# Substitutions in an antibody Fv against a BON domain-containing protein

The starting design is an antibody Fv, made of VH and VL chains, modelled against a BON domain-containing protein from Cellulomonadaceae, or possibly one domain of it.

Starting design: VH: EVQLVQSGAEVKKPGESLKISCKGSGYTFTGNFIGWVRQMPGKGLEWMGDIQIVLSKATYSEKFKVQVTISADKSISTAYLQWSSLKASDTAMYYCAREHNSGKRLSVKDLDYWGQGTLVTVSS VL: DIVMTQTPLSLSVTPGQPASISCRSSQSLLFSNGINLLHWYLQKPGQSPQLLIYKASDRFSGVPDRFSGSGSGTDFTLKISRVEAEDVGVYYCSQVLQSPFTFGQGTKVEIK

Target: MADLDRARAAKARLRSDLAGRSGVSGVGIARGADGYHVRVNLERESDRTGVPGQVEGVPVDVRVSGTIRAGG

Co-folded model of the target and the binder:
């Protein structure tokens, strides 16, 4: 699990890699049970697959922003 | 190298619980996802869901969401698929597979290495 | 759910002859970065599935170059330039654009 400095570097790298992509509403840092990770907020579930699950060993948590309302 | 070794075949009765396992080796287990795929006798493949190991975050196909639980124990590099009450219609082969999640710019969720399968037979 | 439709469902091939399998999706699998999120698997008799082609056209490690994938959007094709006895089994296409990930019905390839 990553310390905060590694998480900040990973966030910066991922934000750069995702720059200009539609469907990405935010890239941030979050603290989990086992340390820091990067959080990516997406508009739709369909954008999830294109986002890596880790960057330079730092976990990436993908969330669909604000709703799971597609169908109910 | 990369290996996924599943627990052995199970013969169960309706209503019984079951937890089958998938142990990964030869790679950084927490750096990847494990997906579960069902194959009913004589039928095709069905994705049931997956788990992001490092975060213990499971995602389910709606079809299976209330029928199974997907979990993992990072300390022993093992993912699990679990039923609280089996039905005869759960008789199937169950595969685990690694959903590849490199440190590259793009993850495309390919199932690149598969376990040998766990046959679950549920009958009276 | 994205429906994946394979044709044909069964294919008998003389050894050494080409084979072609079609996979059609109910919606485009072209992701926003230009990548098609479509993979091909082979399940040989009595074995687990194995990855053949990912991202529509990239061969997985160890896969012979007689296997090729093509197509974009909703229409994809897997070709085997010269079918060998070891190529028998059931071929599946799969989409991973959105959850739930879904497979085609499978195409059984056998030698006649």
């Amino acid at each position: 699990m990553a310390d905060l400095d590694r998480a900040r570097a990973a966030k910066a790298r991922l934000r750069s890699d995702l720059a200009g992509r539609s469907g990405v509403s935010g890239v941030g840092i979050a603290r989990g049970a086992d340390g820091y990770h990067v959080r990516v907020n997406l508009e739709r579930e369909s954008d999830r697959t294109g986002v890596p699950g880790q960057v330079e060993g730092v976990p990436v948590d993908v969330r669909v922003s604000g709703t799971i309302r597609a169908g109910g | 190298e990369v290996q996924l070794v599943q627990s052995g075949a199970e013969v169960k009765k309706p209503g019984e619980s079951l937890k089958i396992s998938c142990k990964g080796s030869g790679y950084t287990f927490t750096g990847n996802f494990i997906g579960w795929v069902r194959q009913m006798p004589g039928k095709g493949l069905e994705w049931m869901g997956d788990i992001q190991i490092v975060l213990s975050k499971a995602t389910y196909s709606e079809k299976f969401k209330v029928q199974v639980t997907i979990s993992a124990d990072k300390s022993i590099s093992t993912a699990y698929l679990q039923w609280s009450s089996l039905k005869a219609s759960d008789t199937a082969m169950y595969y685990c597979a690694r959903e590849h999640n490199s440190g590259k710019r793009l993850s495309v969720k390919d199932l690149d290495y598969w376990g040998q399968g766990t046959l679950v037979t549920v009958s009276s | 759910d994205i429906v994946m439709t394979q044709t044909p469902l069964s294919l008998s091939v003389t050894p050494g002859q080409p084979a072609s399998i079609s996979c059609r999706s109910s919606q485009s699998l072209l992701f926003s970065n230009g990548i098609n999120l479509l993979h091909w698997y082979l399940q040989k008799p009595g074995q687990s599935p194995q990855l053949l082609i990912y991202k529509a056209s990239d061969r997985f490690s160890g896969v012979p170059d007689r296997f090729s994938g093509s197509g974009s959007g909703t229409d994809f094709t897997l070709k085997i330039s010269r079918v060998e006895a070891e190529d028998v089994g059931v071929y599946y296409c799969s989409q991973v654009l959105q959850s739930p990930f879904t497979f085609g019905q499978g195409t059984k390839v056998e030698i006649k």

Residues are numbered sequentially along each chain. All structures and binding effects here come from building and scoring computer models, and none is measured.

The Fv sits along a target loop, Thr49 to Gly57, and the following strand, Pro59 to Val62. CDR-H2 lines the strand, while CDR-H1, CDR-H3 and VL meet the loop. In the framework, VH Lys74 forms a salt bridge with target Asp34. Each trial is compared with the working design, the best one so far.

## Trial 1: VH G31Y and L106I

VH Gly31 in CDR-H1 hydrogen-bonds through its backbone to target Gln54, and VH Leu106 in CDR-H3 rests on target Gly50. What happens when they become tyrosine and isoleucine?

Result: Computed binding goes up, and both substitutions enter the working design. Tyr31 lies against target Gln54 and Gly57, while Ile106 only grazes Gly50. VL Val96 and Gln98 lose their contacts with target Thr49 and Ser46. The added ring surface plausibly outweighs these losses, though neither substitution is isolated.

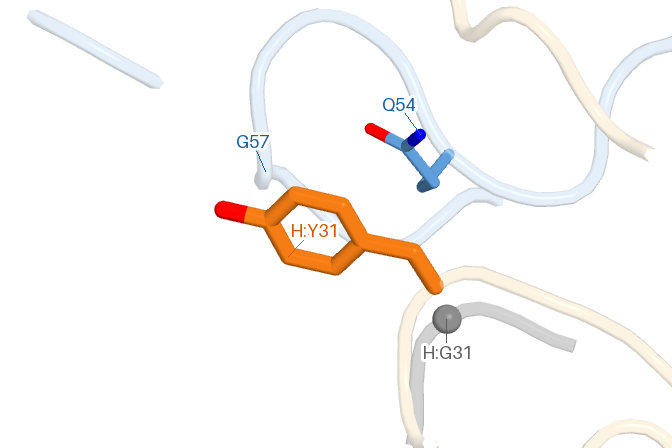
VH G31Y beside target Gln54 and Gly57, with the old side chain gray, the new one orange and target residues blue. Dashes in these pictures mark polar contacts in a single prediction; some don't hold up in repeat predictions, and the text doesn't count them.

## Trial 2: VH Y31F and L55V

VH Tyr31 covers target Gln54 and Gly57, and VH Leu55 in CDR-H2 touches target Asp61. How does the design fare with phenylalanine and valine in their places?

Result: The variant is a poorer predicted binder and is set aside. Both residues keep their partners, so the contacts do not explain the decline. The missing hydroxyl or valine's shorter reach could be responsible.

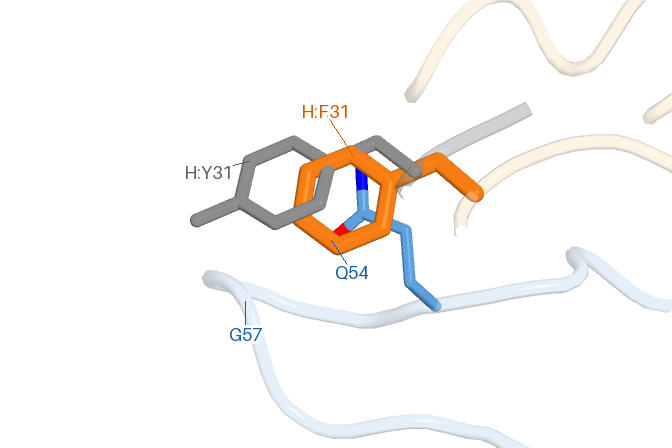
VH Y31F with target Gln54 and Gly57.

## Trial 3: VH L55F

VH Leu55 meets the target strand at Asp61. What does an aromatic ring do here?

Result: The substitution is predicted to be advantageous and is carried forward. Phe55 spreads across target His37, Pro59, Val60 and Asp61. A broad, flat ring probably covers this strand surface more fully than branched leucine can.

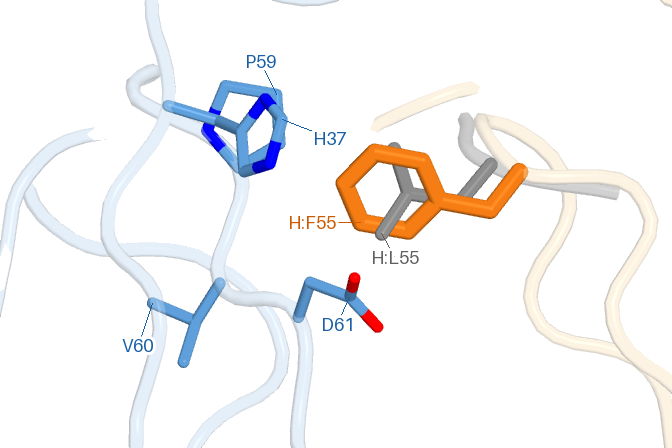
VH L55F with target His37, Pro59, Val60 and Asp61.

## Trial 4: VH Y31R and F55L

VH Tyr31 rests on target Gln54 and Gly57, while VH Phe55 spans target His37 and Pro59 to Asp61. What follows from exchanging these rings for arginine and leucine?

Result: Computed binding goes down sharply, so both rings stay. Arg31 touches only Gln54, and Leu55 only Pro59 and Asp61. Reduced packing at both sites is a likely cause, with each share unknown.

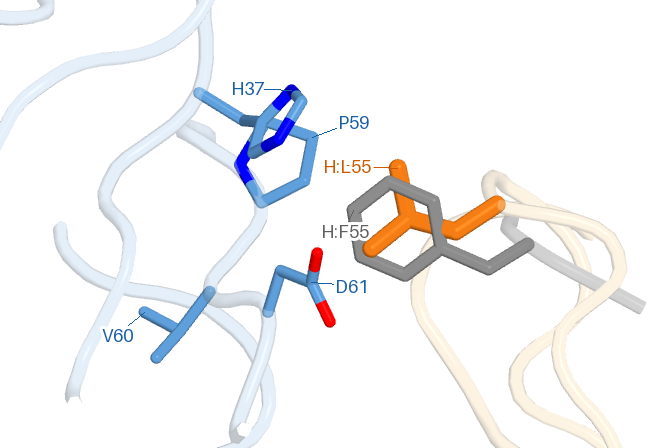
VH F55L with target His37, Pro59, Val60 and Asp61.

## Trial 5: VH F55L and K57T

Beside VH Phe55 on the strand, VH Lys57 makes a salt bridge with target Asp61 and a hydrogen bond to the Val62 backbone, but it also lies near the target's like-charged Arg63. How do leucine and threonine compare?

Result: The pair is far inferior by the score and is dropped. Leu55 touches only Asp61 and Thr57 has no steady contact, although VH Asn101 gains a hydrogen bond to the target Gly53 backbone. Any relief from charge repulsion seems too small to offset the losses.

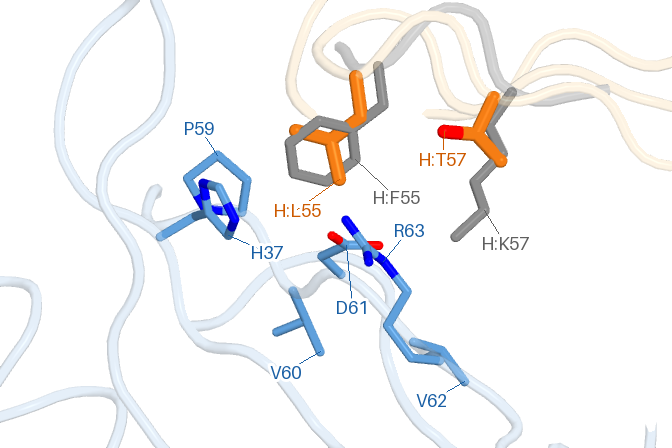
VH F55L and K57T with target His37 and Pro59 through Arg63.

## Trial 6: VL F31Q

VL Phe31 in CDR-L1 lies against target Thr49 and Gly50. What is the effect of offering this loop a polar glutamine?

Result: The predicted effect is strongly negative, and phenylalanine stays. Gln31 hydrogen-bonds to the Thr49 backbone, while VL Leu97 loses its own bond to that residue. VH Asn101 gains contacts with target Pro52 and Gly53, and VH Lys57 nears the like-charged target Arg48. The new bonds apparently cannot replace the ring's packing, perhaps because polar groups must give up water to form them.

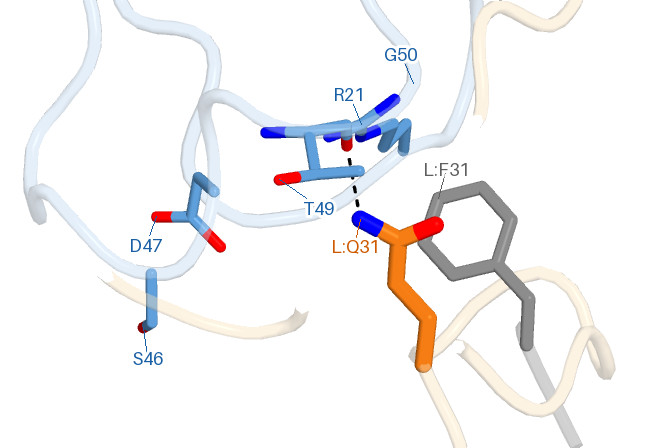
VL F31Q with target Arg21, Ser46, Asp47, Thr49 and Gly50.

## Trial 7: VH Q52Y

VH Gln52 in CDR-H2 hydrogen-bonds to the target backbone at Gly53 and Val60. How does a larger tyrosine serve here?

Result: Computed binding goes down, and glutamine is retained. Tyr52 touches and bonds to Gly53, but the Val60 bond is gone. VH Tyr31 shifts from target Gln54 and Gly57 to Pro59, which VH Val54 no longer touches. The bulky ring appears to disturb its neighbours.

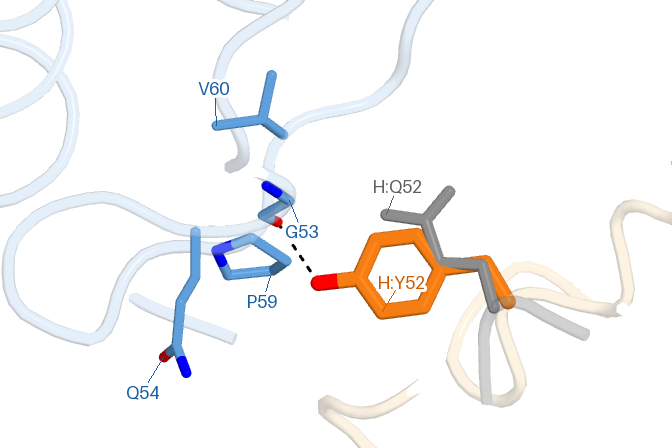
VH Q52Y with target Gly53, Gln54, Pro59 and Val60.

## Trial 8: VH I106V

VH Ile106 now sits against target Gly50. Does shortening it by one carbon to valine matter?

Result: The substitution is predicted to be tolerated, with no clear change, and the working design keeps isoleucine. Val106 also reaches Gly50, suggesting that the extra carbon contributes little.

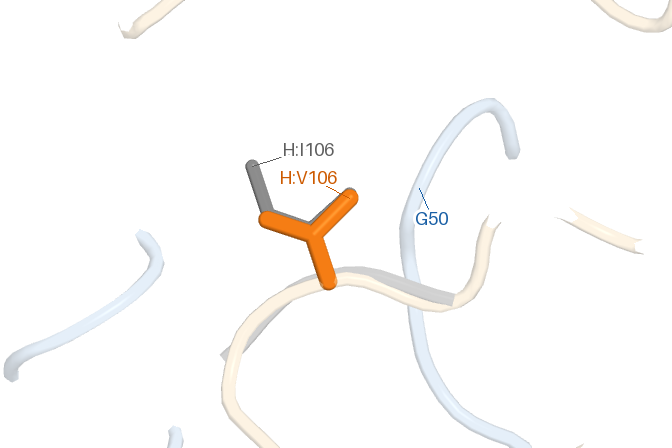
VH I106V with target Gly50.

## Trial 9: VH Q52F

VH Gln52 links the backbones of target Gly53 and Val60. What happens with phenylalanine in its place?

Result: This variant is inferior by the score and is not kept. Phe52 leans on Gly53 but makes neither hydrogen bond. VH Tyr31 trades target Gln54 and Gly57 for Pro59 and a bond to the Met1 backbone, and VH Phe55 also reaches Met1. Both aromatic replacements lose the two-point link, which suggests that glutamine's amide is what suits this site.

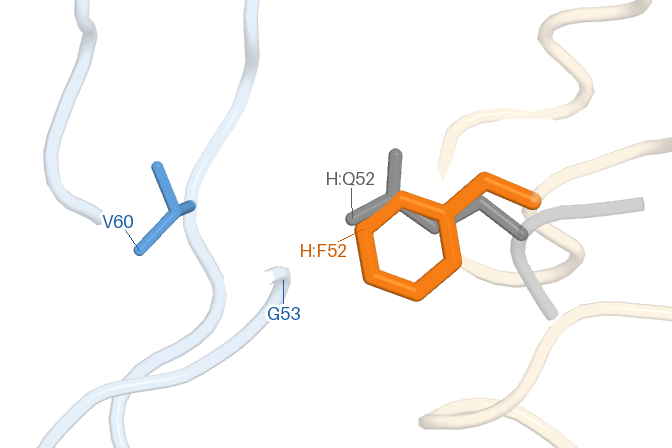
VH Q52F with target Gly53 and Val60.

## Trial 10: VH F55L and K57Q

VH Phe55 covers the strand surface, and VH Lys57 engages target Asp61 and Val62 near Arg63. What if leucine is paired with glutamine, which is neutral but can hydrogen-bond?

Result: The pair is predicted to be severely damaging and is discarded. Leu55 touches only Asp61. Gln57 hydrogen-bonds to Asp61, but the salt bridge and Val62 bond disappear. Because the ring is removed too, the cost of losing the charge remains uncertain.

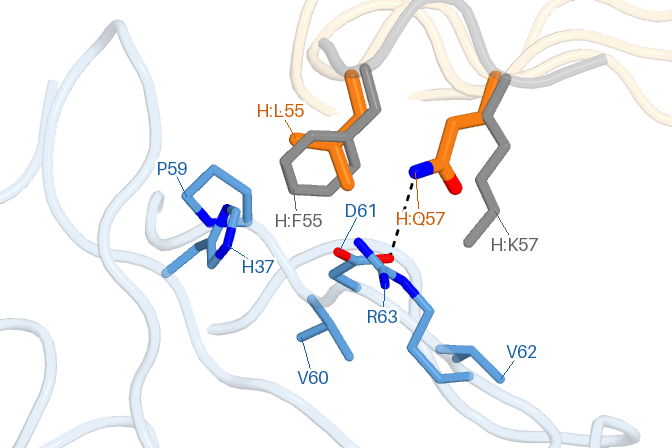
VH F55L and K57Q with target His37 and Pro59 through Arg63.

## Trial 11: VH F55Y

VH Phe55 contacts target His37, Pro59, Val60 and Asp61. What does adding a hydroxyl to its ring do?

Result: The predicted effect is negative, so phenylalanine remains. Tyr55 keeps the other partners but loses His37. In CDR-H3, VH Gly103 and Arg105 gain contacts with target Glu56 and Arg13, while VH Asn101 stops packing against target Gly53. The hydroxyl may force the ring to sit differently.

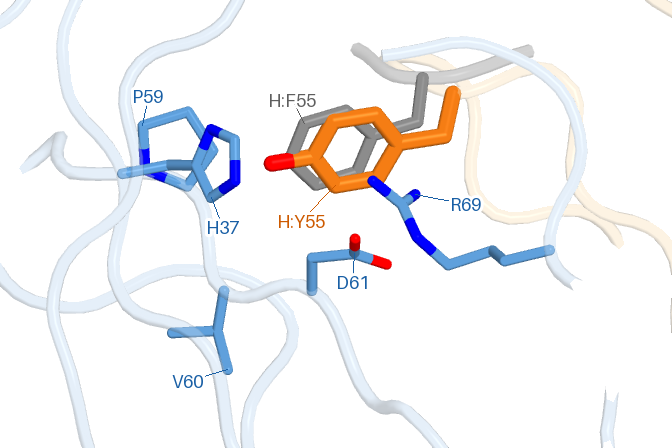
VH F55Y with target His37, Pro59, Val60, Asp61 and Arg69.

## Trial 12: VH F55L and K104T

VH Phe55 lies across the strand, whereas VH Lys104 in CDR-H3 merely brushes target Pro52. How does the design respond to leucine and threonine here?

Result: It becomes a much poorer predicted binder, and neither substitution is kept. Leu55 retains only target Asp61, Thr104 makes no lasting contact, and VH Phe33 replaces VH Asn101 against target Gly53. Every pair containing F55L has fared badly, which points to the lost ring, though K104T may contribute.

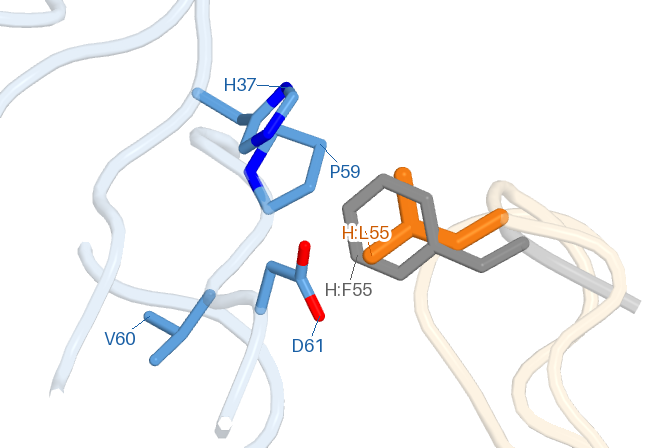
VH F55L with target His37, Pro59, Val60 and Asp61.

## Trial 13: VH F55Q

VH Phe55 presents a nonpolar face to target His37 and Pro59 to Asp61. What does a flexible, polar glutamine do instead?

Result: Computed binding goes down steeply, and the working design stands. The variant has no reliably modelled pose, so its contacts cannot be described. This is consistent with the ring helping to anchor the Fv.

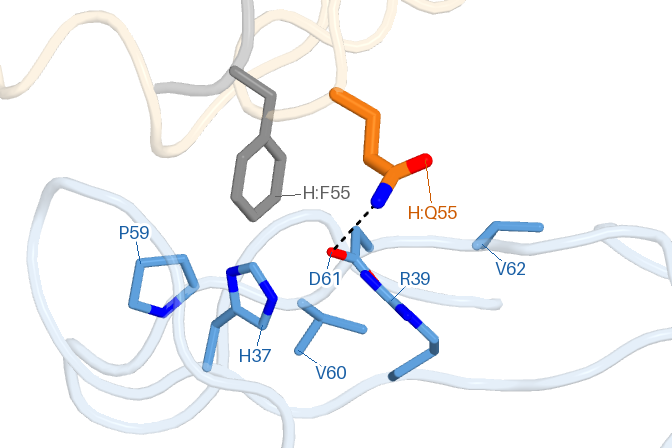
VH F55Q with target His37, Arg39 and Pro59 through Val62.

## Trial 14: VH F55M

VH Phe55 reaches from target His37 to Pro59, Val60 and Asp61. How does methionine, also hydrophobic but flexible, compare?

Result: Methionine is inferior by the score and is not adopted. It keeps His37 and Asp61 but loses Pro59 and Val60, while VH Asn101 gains contacts with target Pro52 and Gly53. The decline is milder than with glutamine, suggesting that both hydrophobicity and ring shape matter.

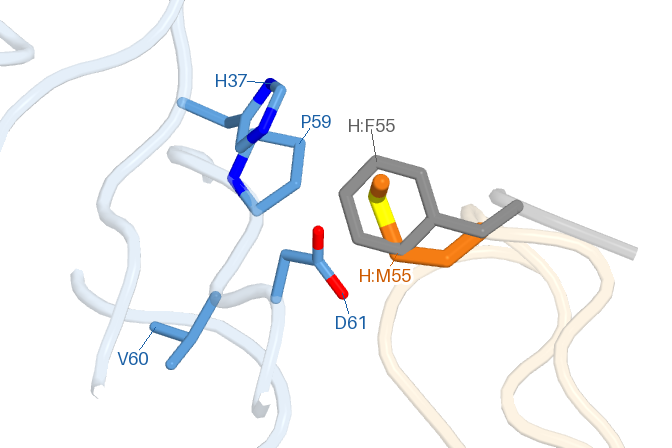
VH F55M with target His37, Pro59, Val60 and Asp61.

## Trial 15: VH S107A

VH Ser107 in CDR-H3 shares a backbone-to-backbone hydrogen bond with target Gly50 and touches Pro52. What does removing its hydroxyl do?

Result: The variant is superior by the score and becomes the working design. Ala107 preserves the bond and nestles against both Gly50 and Pro52. A methyl group probably suits this glycine and proline surface better than a hydroxyl that needs a polar partner.

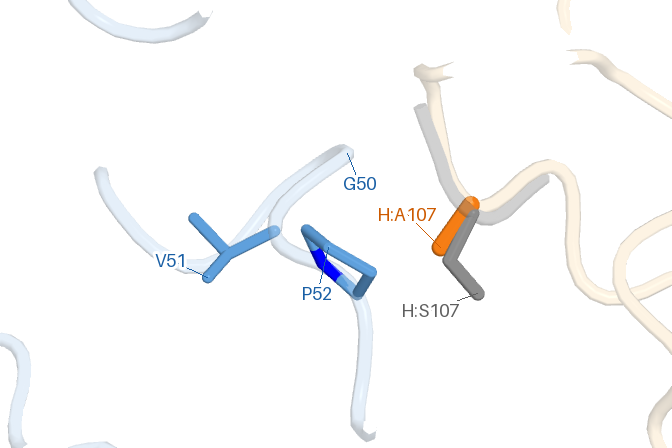
VH S107A with target Gly50, Val51 and Pro52.

## Trial 16: VH F55E

VH Phe55 now touches target Met1 as well as His37 and Pro59 to Asp61. What happens when it becomes negatively charged glutamate?

Result: The substitution is predicted to be highly damaging and is rejected. No dependable pose emerges. Loss of the ring and repulsion from Asp61 are plausible causes, although neutral glutamine also fares very poorly.

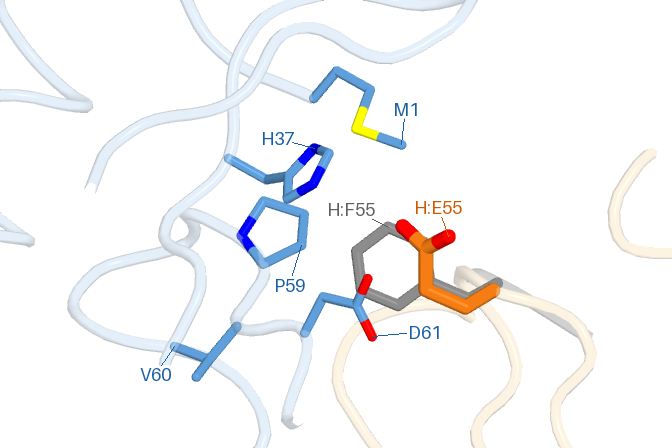
VH F55E, laid onto the working design's pose, with target Met1, His37, Pro59, Val60 and Asp61.

## Trial 17: VH Y31T

VH Tyr31 now rests on target Gly57. How does the smaller threonine, which also carries a hydroxyl, compare?

Result: Computed binding goes down, and tyrosine stays. Thr31 touches target Gln54 and hydrogen-bonds to it through its own backbone, but misses Gly57. Tyrosine's longer reach may be what helps.

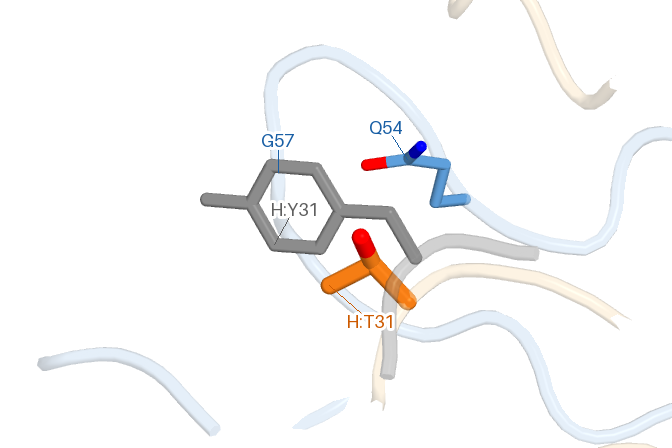
VH Y31T with target Gln54 and Gly57.

## Trial 18: VL F31L

VL Phe31 covers target Thr49 and Gly50. What follows from using leucine, hydrophobic but without a ring?

Result: The variant is a far poorer predicted binder and is set aside. Leu31 only skims Thr49. Since polar glutamine and nonpolar leucine both lose heavily, this site probably depends on the ring's size and flatness.

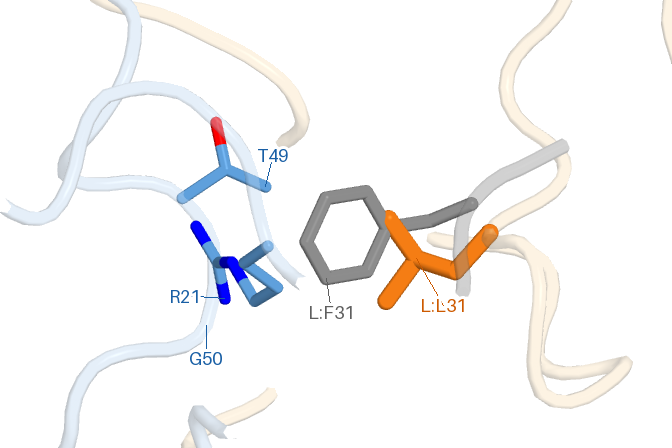
VL F31L with target Arg21, Thr49 and Gly50.

## The final design

The best design is that of trial 15, carrying VH G31Y, L55F, L106I and S107A. It is a far better predicted binder than the start. Its confidently modelled interface also includes a salt bridge between VH Arg105 and Asp17 in a target helix.

Final design: VH: EVQLVQSGAEVKKPGESLKISCKGSGYTFTYNFIGWVRQMPGKGLEWMGDIQIVFSKATYSEKFKVQVTISADKSISTAYLQWSSLKASDTAMYYCAREHNSGKRIAVKDLDYWGQGTLVTVSS VL: DIVMTQTPLSLSVTPGQPASISCRSSQSLLFSNGINLLHWYLQKPGQSPQLLIYKASDRFSGVPDRFSGSGSGTDFTLKISRVEAEDVGVYYCSQVLQSPFTFGQGTKVEIK

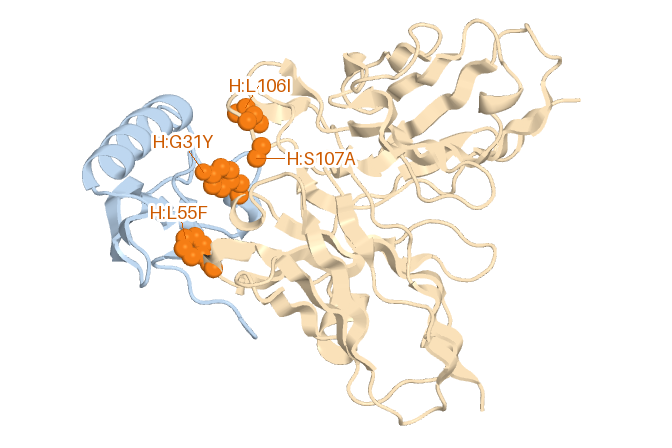
The whole final complex, with the target pale blue, the binder pale orange and side chains that differ from the start as orange spheres.

## What this target wants from a binder

The predictions favor phenylalanine at two anchors: VH 55, against target His37 and Pro59 to Asp61, and VL 31, against target Thr49 and Gly50. Glutamine and leucine are disfavored at both, as are glutamate, methionine and even tyrosine at VH 55. At VH 31, near target Gly57, tyrosine is preferred to threonine.

Along the target's exposed backbone, the predictions favor glutamine over bulky rings at VH 52, where it bridges Gly53 and Val60. A small, nonpolar alanine at VH 107 suits target Gly50 and Pro52, while VH 106 accepts isoleucine or valine. Keeping VH Lys57 opposite target Asp61 looks prudent, although its replacements were tried only together with F55L.